# Fitting an antibody to a Macrococcus DUF1659 protein

An arginine on a loop of the target, a DUF1659 domain-containing protein from Macrococcus, meets our starting antibody Fv through a salt bridge, hydrogen bonds and packing. Nearby lie a hydrophobic helical patch and a strand rich in positive charge.

Target sequence: MLKEVVLNLMYVTGVKEDGKEVFKTRRFNQVRMDLLDSDLQNFATLMSELTGEDYVKIDKVETKAVI

Starting antibody: VH: EVQLVESGGGLVQPGGSLRLSCAASGFHLIIFGMNWVRQAPGKGLEWVGEIDLAIFGGTTHYAESVKGRFTISRDDSKNSLYLQMNSLKTEDTAVYYCARLSLDQVDDDNPLLAGSPWGQGTTVTVSS VL: DIVMTQTPLSLSVTPGQPASISCKSSQSLLIGGGNRDLNWVLQKPGQSPQRLIYETSNRDSGVPDRFSGSGSGTDFTLKISRVEAEDVGVYYCMQTLEYPTFGQGTKLEIK

Backbone model:
Amino acid sequence: MLKEVVLNLMYVTGVKEDGKEVFKTRRFNQVRMDLLDSDLQNFATLMSELTGEDYVKIDKVETKAVI
Amino acid sequence: EVQLVESGGGLVQPGGSLRLSCAASGFHLIIFGMNWVRQAPGKGLEWVGEIDLAIFGGTTHYAESVKGRFTISRDDSKNSLYLQMNSLKTEDTAVYYCARLSLDQVDDDNPLLAGSPWGQGTTVTVSS
Amino acid sequence: DIVMTQTPLSLSVTPGQPASISCKSSQSLLIGGGNRDLNWVLQKPGQSPQRLIYETSNRDSGVPDRFSGSGSGTDFTLKISRVEAEDVGVYYCMQTLEYPTFGQGTKLEIK
């Protein structure tokens, strides 16, 4: 049984001298369990528009009870 | 500076109605679920209800004590949250706070997203 | 509803001494990601509530390191290693695993 959904948005925070990107992840707890992947994509787009952060990876982490 | 400011409190008779407002500044309300919490005189904190993001359908949930009488709404274009209170009872007498209680960040490197702000509260008195 | 029970409901502490507040939930707050849904909130006299601790043990920005949170499952503790006059107020635990509920509050006073 699904107990929790956590959303992770990974974005670039900088570029090193050698050109390698530096990443950071924003974690959002208590995401509604009935949201579609497309809803989460739309949220990430809205977040990007408001913060200026470019989200390069969007992960949903689900916690489910076996019993 | 992140701020929530409630308004609209006052004295109302039992059975009456009142509409509270919560104005957000320093952050974008549109990306957050929001809550109302109340505190009766000399008592502890009691959650009243929540409203989710409009992009997620704007779904609301309420404490059993207020269900059917209170309605939460949001106007993201005005960065504002509302609580419509109908059929008020003396037991609804409290200070009402709007608060951002969920969708928290594990760090606070962006002030638009950091923290768990509460407003200063607005007082509702339901008395004959 | 998840019922949160705090003990004690009142504390009177000499400045410089430690304080400890217990919070018990009627259901386990432990899930696969840990105890992410236990928070501590302080309401100083005449002020609005403010969050002190999130996810059981993480201090919010600006919270002194004399405050620490711990616990798991159903049993949680807030500790103040050395109480100062500015720490007076009412402390609430709050769960957010489901619709938020608060403990009864623990009033901390200086003796």

Every structure and outcome here is computed rather than measured, with each effect reflecting how a modelled interface is rated. Antibody residues carry H: or L: for the heavy or light chain, target residues have no prefix, and numbering is sequential along each chain. Each variant is compared with its parent, the best design so far.

## Around the R32 loop and the basic strand

Does the variant with H:T59D, H:V106L and L:G32N gain or lose affinity?

Prediction: It loses affinity. In the parent, H:T59 hydrogen-bonds to R32, H:V106 rests against R27 and L:G32 grazes T63. The variant cannot be placed reliably on the target, so its contacts and the role of each substitution are unknown.

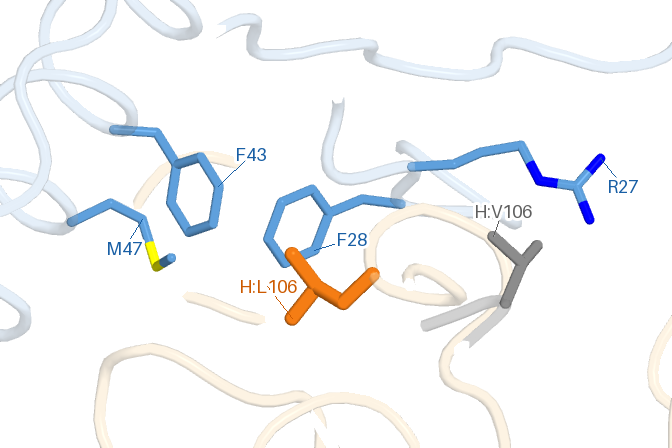
H:V106L overlaid on the parent's pose near R27, F28, F43 and M47, with the old side chain gray, the new one orange and target residues blue. Here and below, any dashes link polar atoms that lie close in one sampled model; the discussion ignores those that don't recur across predictions.

What are H:F56P, H:D104Y and H:Q105M likely to do to binding?

Prediction: Likely diminish it. H:F56 lies against L35, D39 and F43 and makes a backbone hydrogen bond to R32, while H:D104 skims R27 through N29 and H:Q105 meets R26. Proline lacks both an aromatic ring and a backbone NH, a plausible cost, but no dependable pose emerges to separate the substitutions.

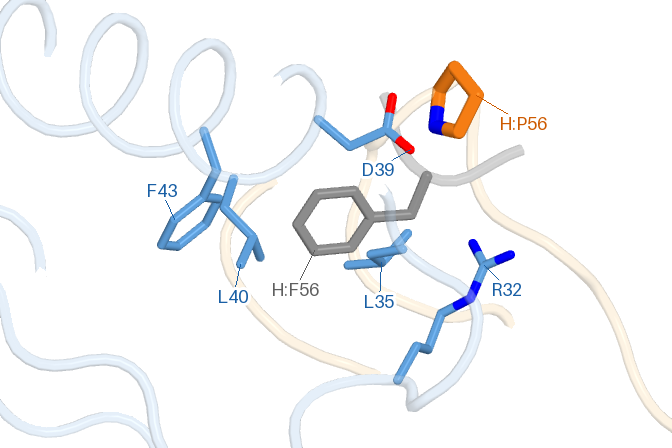
H:F56P beside R32, L35, D39 and F43.

Which binds more strongly, the parent or the variant with H:L113D, L:G33P and L:E55K?

Prediction: The parent. Its H:L113 contacts R26 and M47, L:G33 brushes T63, and L:E55 forms a salt bridge with R27 and a hydrogen bond with N29. The new pose is uncertain, but a charge beside methionine or a lysine facing arginine could each be costly.

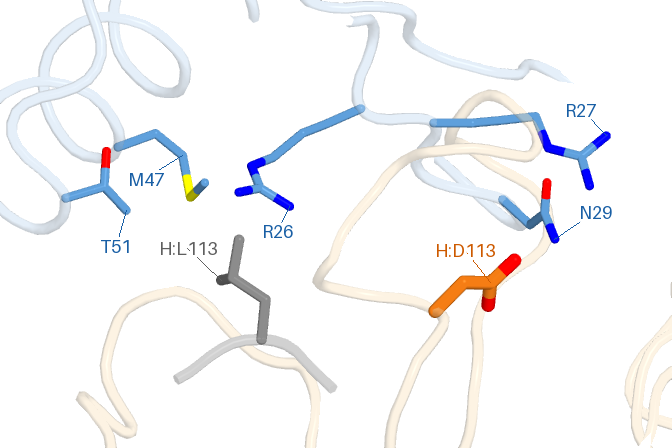
H:L113D overlaid on the parent's pose near R26, M47 and T51.

Does H:L103F raise or lower affinity?

Prediction: Neither. The leucine sits against F28, whereas the phenylalanine leans on Q30. One contact seems to substitute for the other, and the parent stays.

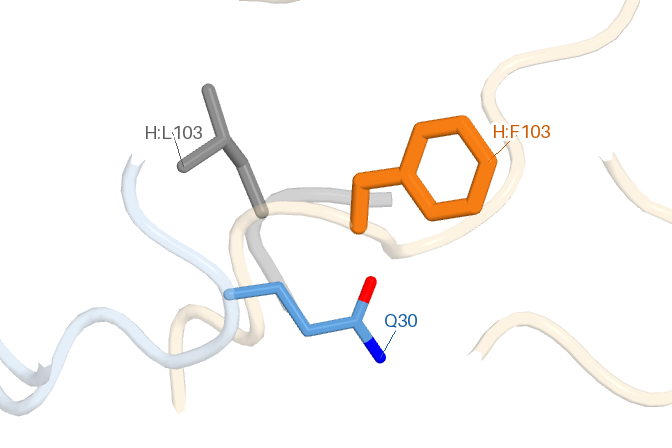
H:L103F beside Q30, with the parent overlaid on the new pose.

How is H:D52E likely to affect binding?

Prediction: It likely weakens it. The aspartate nestles against R32 in a salt bridge. Glutamate keeps the charge, so its extra length may fit poorly, though there is no trustworthy pose to check.

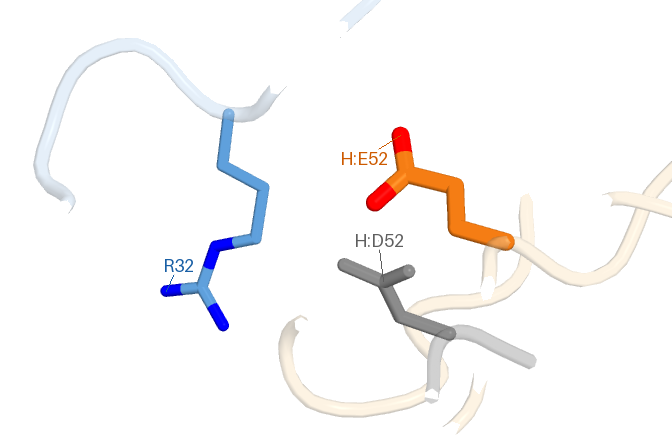
H:D52E next to R32.

## The light chain edge and the helical patch

Rank H:L53I, L:R36S and L:D37E together against the parent: which binds better?

Prediction: The parent binds more strongly. H:L53 touches F43, L:R36 lies along R27, and L:D37 hydrogen-bonds to Q30 close to E4. Serine would remove a pairing of like charges but also shed bulk. With the variant's placement unresolved, the cause stays open.

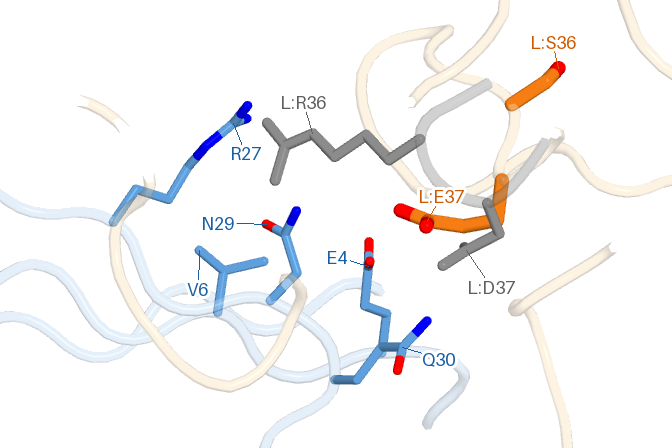
L:R36S and L:D37E overlaid on the parent's pose near E4, R27, N29 and Q30.

Is affinity gained or lost with L:E55W?

Prediction: It is lost. Glutamate pairs with R27 and hydrogen-bonds to N29. Tryptophan yields no reliable pose, and a bulky, neutral ring is probably a poor replacement for an acid at this polar spot.

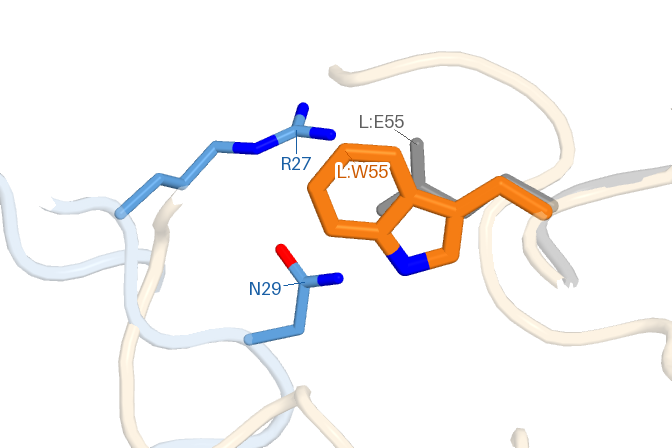
L:E55W overlaid on the parent's pose beside R27 and N29.

What should we expect from L:R36K?

Prediction: Likely weaker binding. L:R36 rests against R27 despite their shared charge. The flat ends of arginines can stack in a way lysine cannot copy, which might matter here, but the variant's contacts are undetermined.

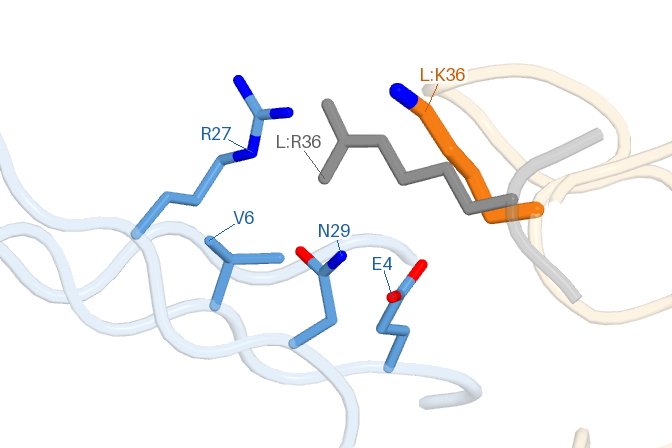
L:R36K near E4, V6, R27 and N29.

How does the combination of H:I31R, H:L103V and L:R36K rank against the parent?

Prediction: The parent binds far more strongly. H:I31 sits among F43, L46, M47 and L50, an unwelcoming place for a charge. The variant has no clear pose, however, and also alters the residues meeting F28 and R27, with L:R36K already unfavorable alone.

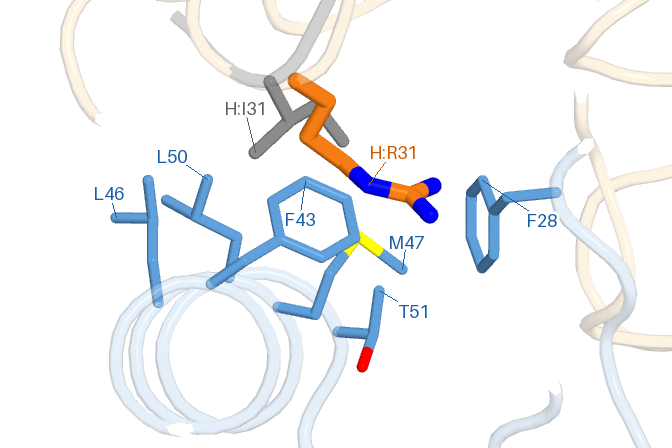
H:I31R overlaid on the parent's pose among F43, L46, M47 and L50.

## The stretch from F28 to R32

Does the variant with H:I30E, H:G33Y and H:D104Y gain or lose affinity?

Prediction: It gains a great deal and becomes the parent. Where glycine has no steady contact, H:Y33 presses against Q30 and hydrogen-bonds to the backbone of Q30 and R32. H:Y104 replaces a glancing touch with packing and a backbone-to-backbone hydrogen bond at F28. H:E30 keeps the L46 contact and reaches L50.

Nearby, H:I55 meets L46, and H:L103 trades its F28 contact for a backbone bond with N29. Tyrosine's broad ring and polar tip plausibly suit this mix of side chains and accessible backbone, but the gain belongs to the substitutions as a set.

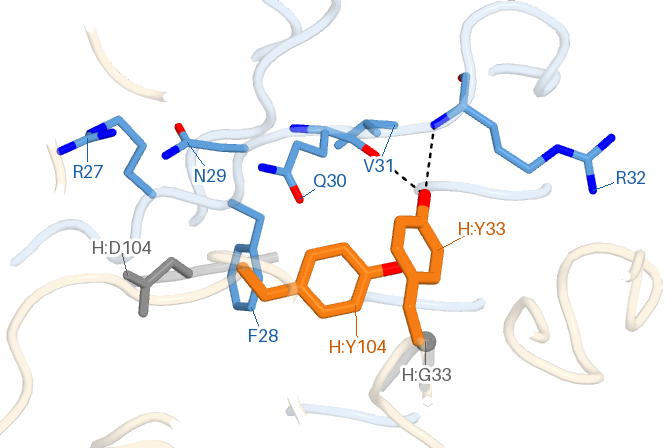
H:D104Y and H:G33Y along the target from R27 to R32.

What is H:D52N likely to do to binding?

Prediction: Likely nothing, so the parent stays. Asparagine only grazes R32, giving up the salt bridge, and the backbone bonds from H:F56 to R32 and L:T96 to Q30 also go. Meanwhile H:E50 forms its own salt bridge with R32 and H:Y33 settles against that arginine, which may compensate.

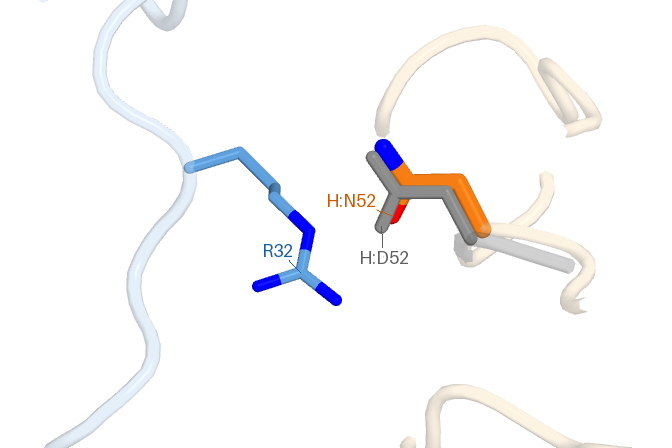
H:D52N next to R32.

Which binds more strongly, the parent or the variant with H:Y33L, H:Q105F and H:V106T?

Prediction: The parent. H:F105 adds F28 and M47 to the R26 contact, and H:T106 turns a light touch on R27 into packing and a backbone bond. Yet H:L33 loses tyrosine's hold on the loop, H:L103 its bond to N29 and H:Y104 its packing against F28. These losses apparently outweigh the additions.

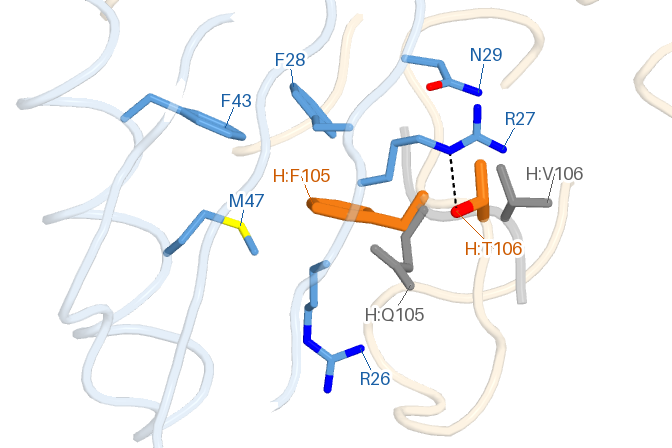
H:Q105F and H:V106T near R26, R27, F28 and M47.

Do H:Y33W, H:D52N and H:L103G together raise or lower affinity?

Prediction: They lower it sharply. Tryptophan leans on R32 without tyrosine's bonds to the backbone, H:N52 drops the salt bridge, and H:G103 loses the hydrogen bonds to N29. H:D52N is tolerated alone, but perhaps only while its neighbors secure the loop.

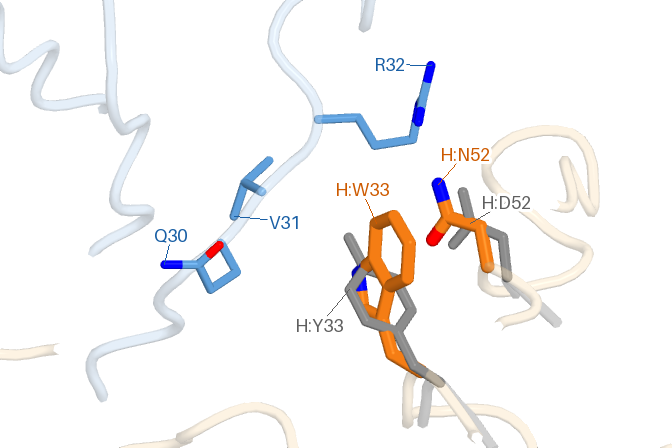
H:Y33W and H:D52N beside Q30, V31 and R32.

How is H:Y33T likely to affect binding?

Prediction: It likely diminishes it. Threonine makes no lasting contact, and the contact of H:E30 with L50 and a salt bridge from H:D108 to R26 also disappear. This variant isolates the tyrosine's value. Threonine has a hydroxyl too, but is presumably too short to carry it to the backbone of Q30 and R32.

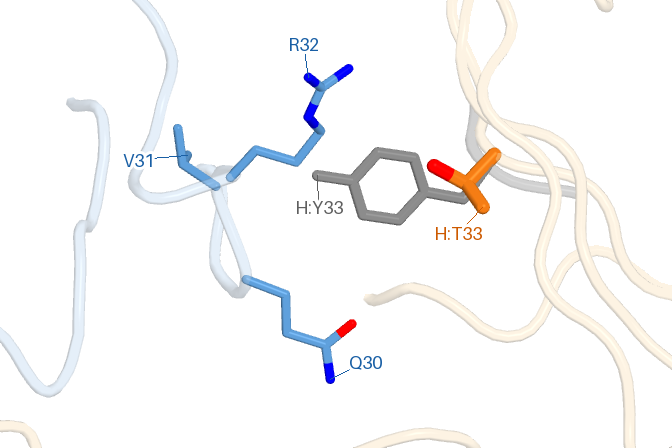
H:Y33T beside Q30, V31 and R32.

Rank H:Y33L, H:Y104N and H:L113D together against the parent: which is stronger?

Prediction: The parent appears stronger. H:L33 lets go of the loop, H:N104 merely skims F28 and its neighbors, and H:D113 abandons R26 and M47. New contacts from H:L112 to M47 and L:R36 to E4 seem insufficient to offset the combined loss.

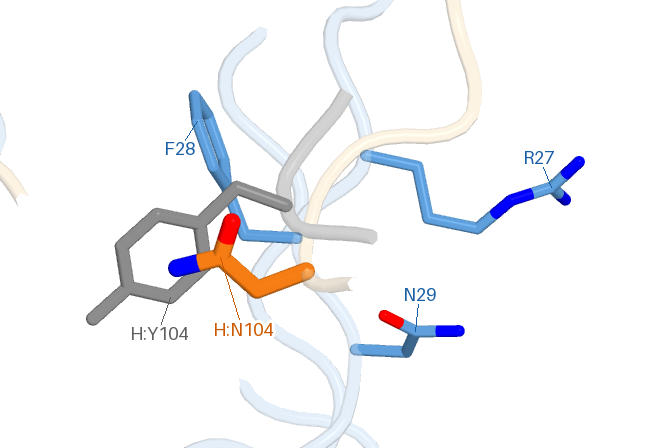
H:Y104N near R27, F28 and N29.

## CDR-L1 and the surface around E4

Does L:D37Y gain or lose affinity?

Prediction: It gains affinity and is carried forward. Aspartate hydrogen-bonds to Q30 but puts a negative charge near E4. Tyrosine instead hydrogen-bonds to E4 and lies against E4, N29 and Q30. Both relief from repulsion and added packing could contribute.

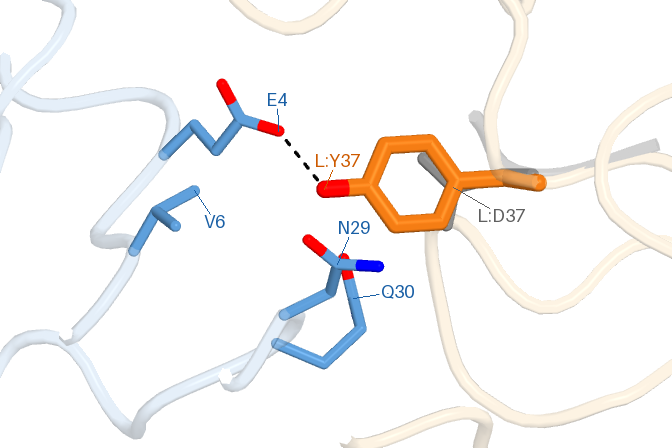
L:D37Y among E4, V6, N29 and Q30.

What is L:Y37N likely to do to binding?

Prediction: Likely diminish it. Asparagine keeps only a faint contact with Q30, and H:Y33 loses its bond to that residue's backbone, although L:R36 gains a salt bridge to E4 and L:T96 a hydrogen bond to Q30. Since asparagine is also neutral, tyrosine probably offers more than the removal of a charge.

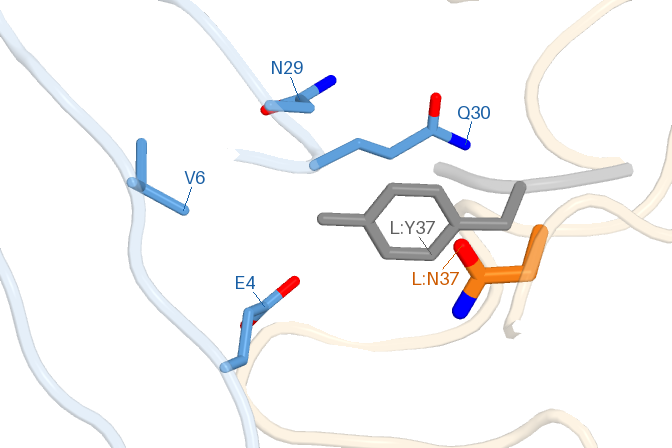
L:Y37N among E4, V6, N29 and Q30.

Which binds more strongly, L:G32N or the parent?

Prediction: The parent. Glycine and asparagine both just brush E4 and T63, so their contacts do not explain the difference. The effect may be indirect: L:R36 leaves R27 and pairs with E4, while H:D107 gains a salt bridge to K24.

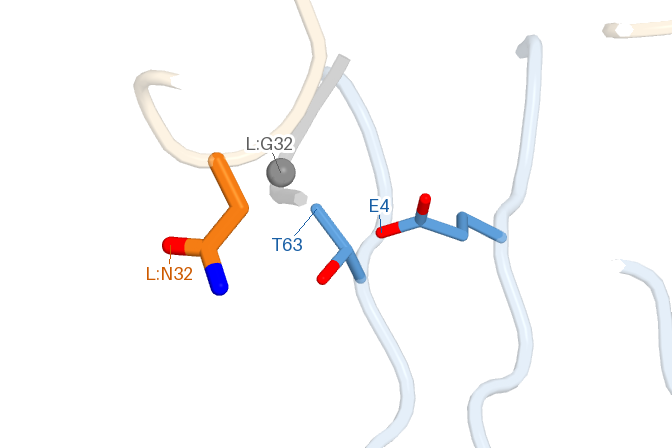
L:G32N near E4 and T63.

## What this target wants

The best design carries H:I30E, H:G33Y, H:D104Y and L:D37Y. It is predicted to bind far better than the start, with moderate confidence in the modelled interface.

Final antibody: VH: EVQLVESGGGLVQPGGSLRLSCAASGFHLEIFYMNWVRQAPGKGLEWVGEIDLAIFGGTTHYAESVKGRFTISRDDSKNSLYLQMNSLKTEDTAVYYCARLSLYQVDDDNPLLAGSPWGQGTTVTVSS VL: DIVMTQTPLSLSVTPGQPASISCKSSQSLLIGGGNRYLNWVLQKPGQSPQRLIYETSNRDSGVPDRFSGSGSGTDFTLKISRVEAEDVGVYYCMQTLEYPTFGQGTKLEIK

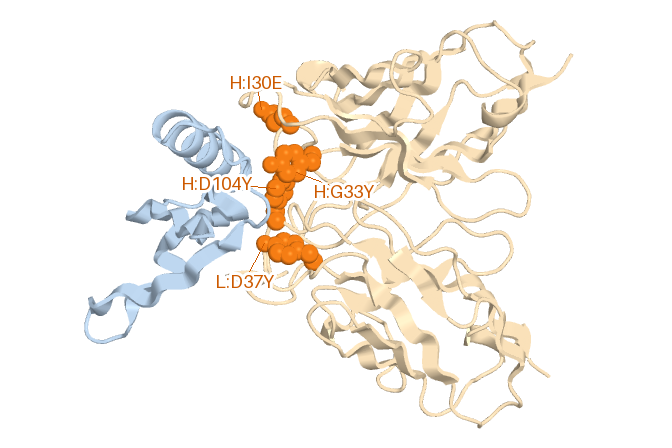
The whole final complex, with the target pale blue, the antibody pale orange and side chains that differ from the start as orange spheres.

The predictions favor tyrosines around F28, N29 and Q30, where a ring can pack and a hydroxyl can reach a polar partner. Single substitutions support H:Y33 and L:Y37, whereas H:Y104 and H:E30 are supported only in combination. On the helical patch, the favored design keeps hydrophobic side chains at H:I31, H:L53, H:I55, H:F56 and H:L113, though none is tested alone.

Charged partners seem to need the right shape as well. R27 favors glutamate over tryptophan at L:E55, and arginine over lysine at L:R36. Facing R32, H:D52 fares worse as glutamate in the starting design, yet tolerates asparagine in a later parent where H:E50 takes over the salt bridge.

The predictions argue against short side chains at H:Y33 or L:Y37, an acid at the latter position facing E4, and asparagine at L:G32. More tentatively, they discourage charges at H:I31 or H:L113 and proline at H:F56.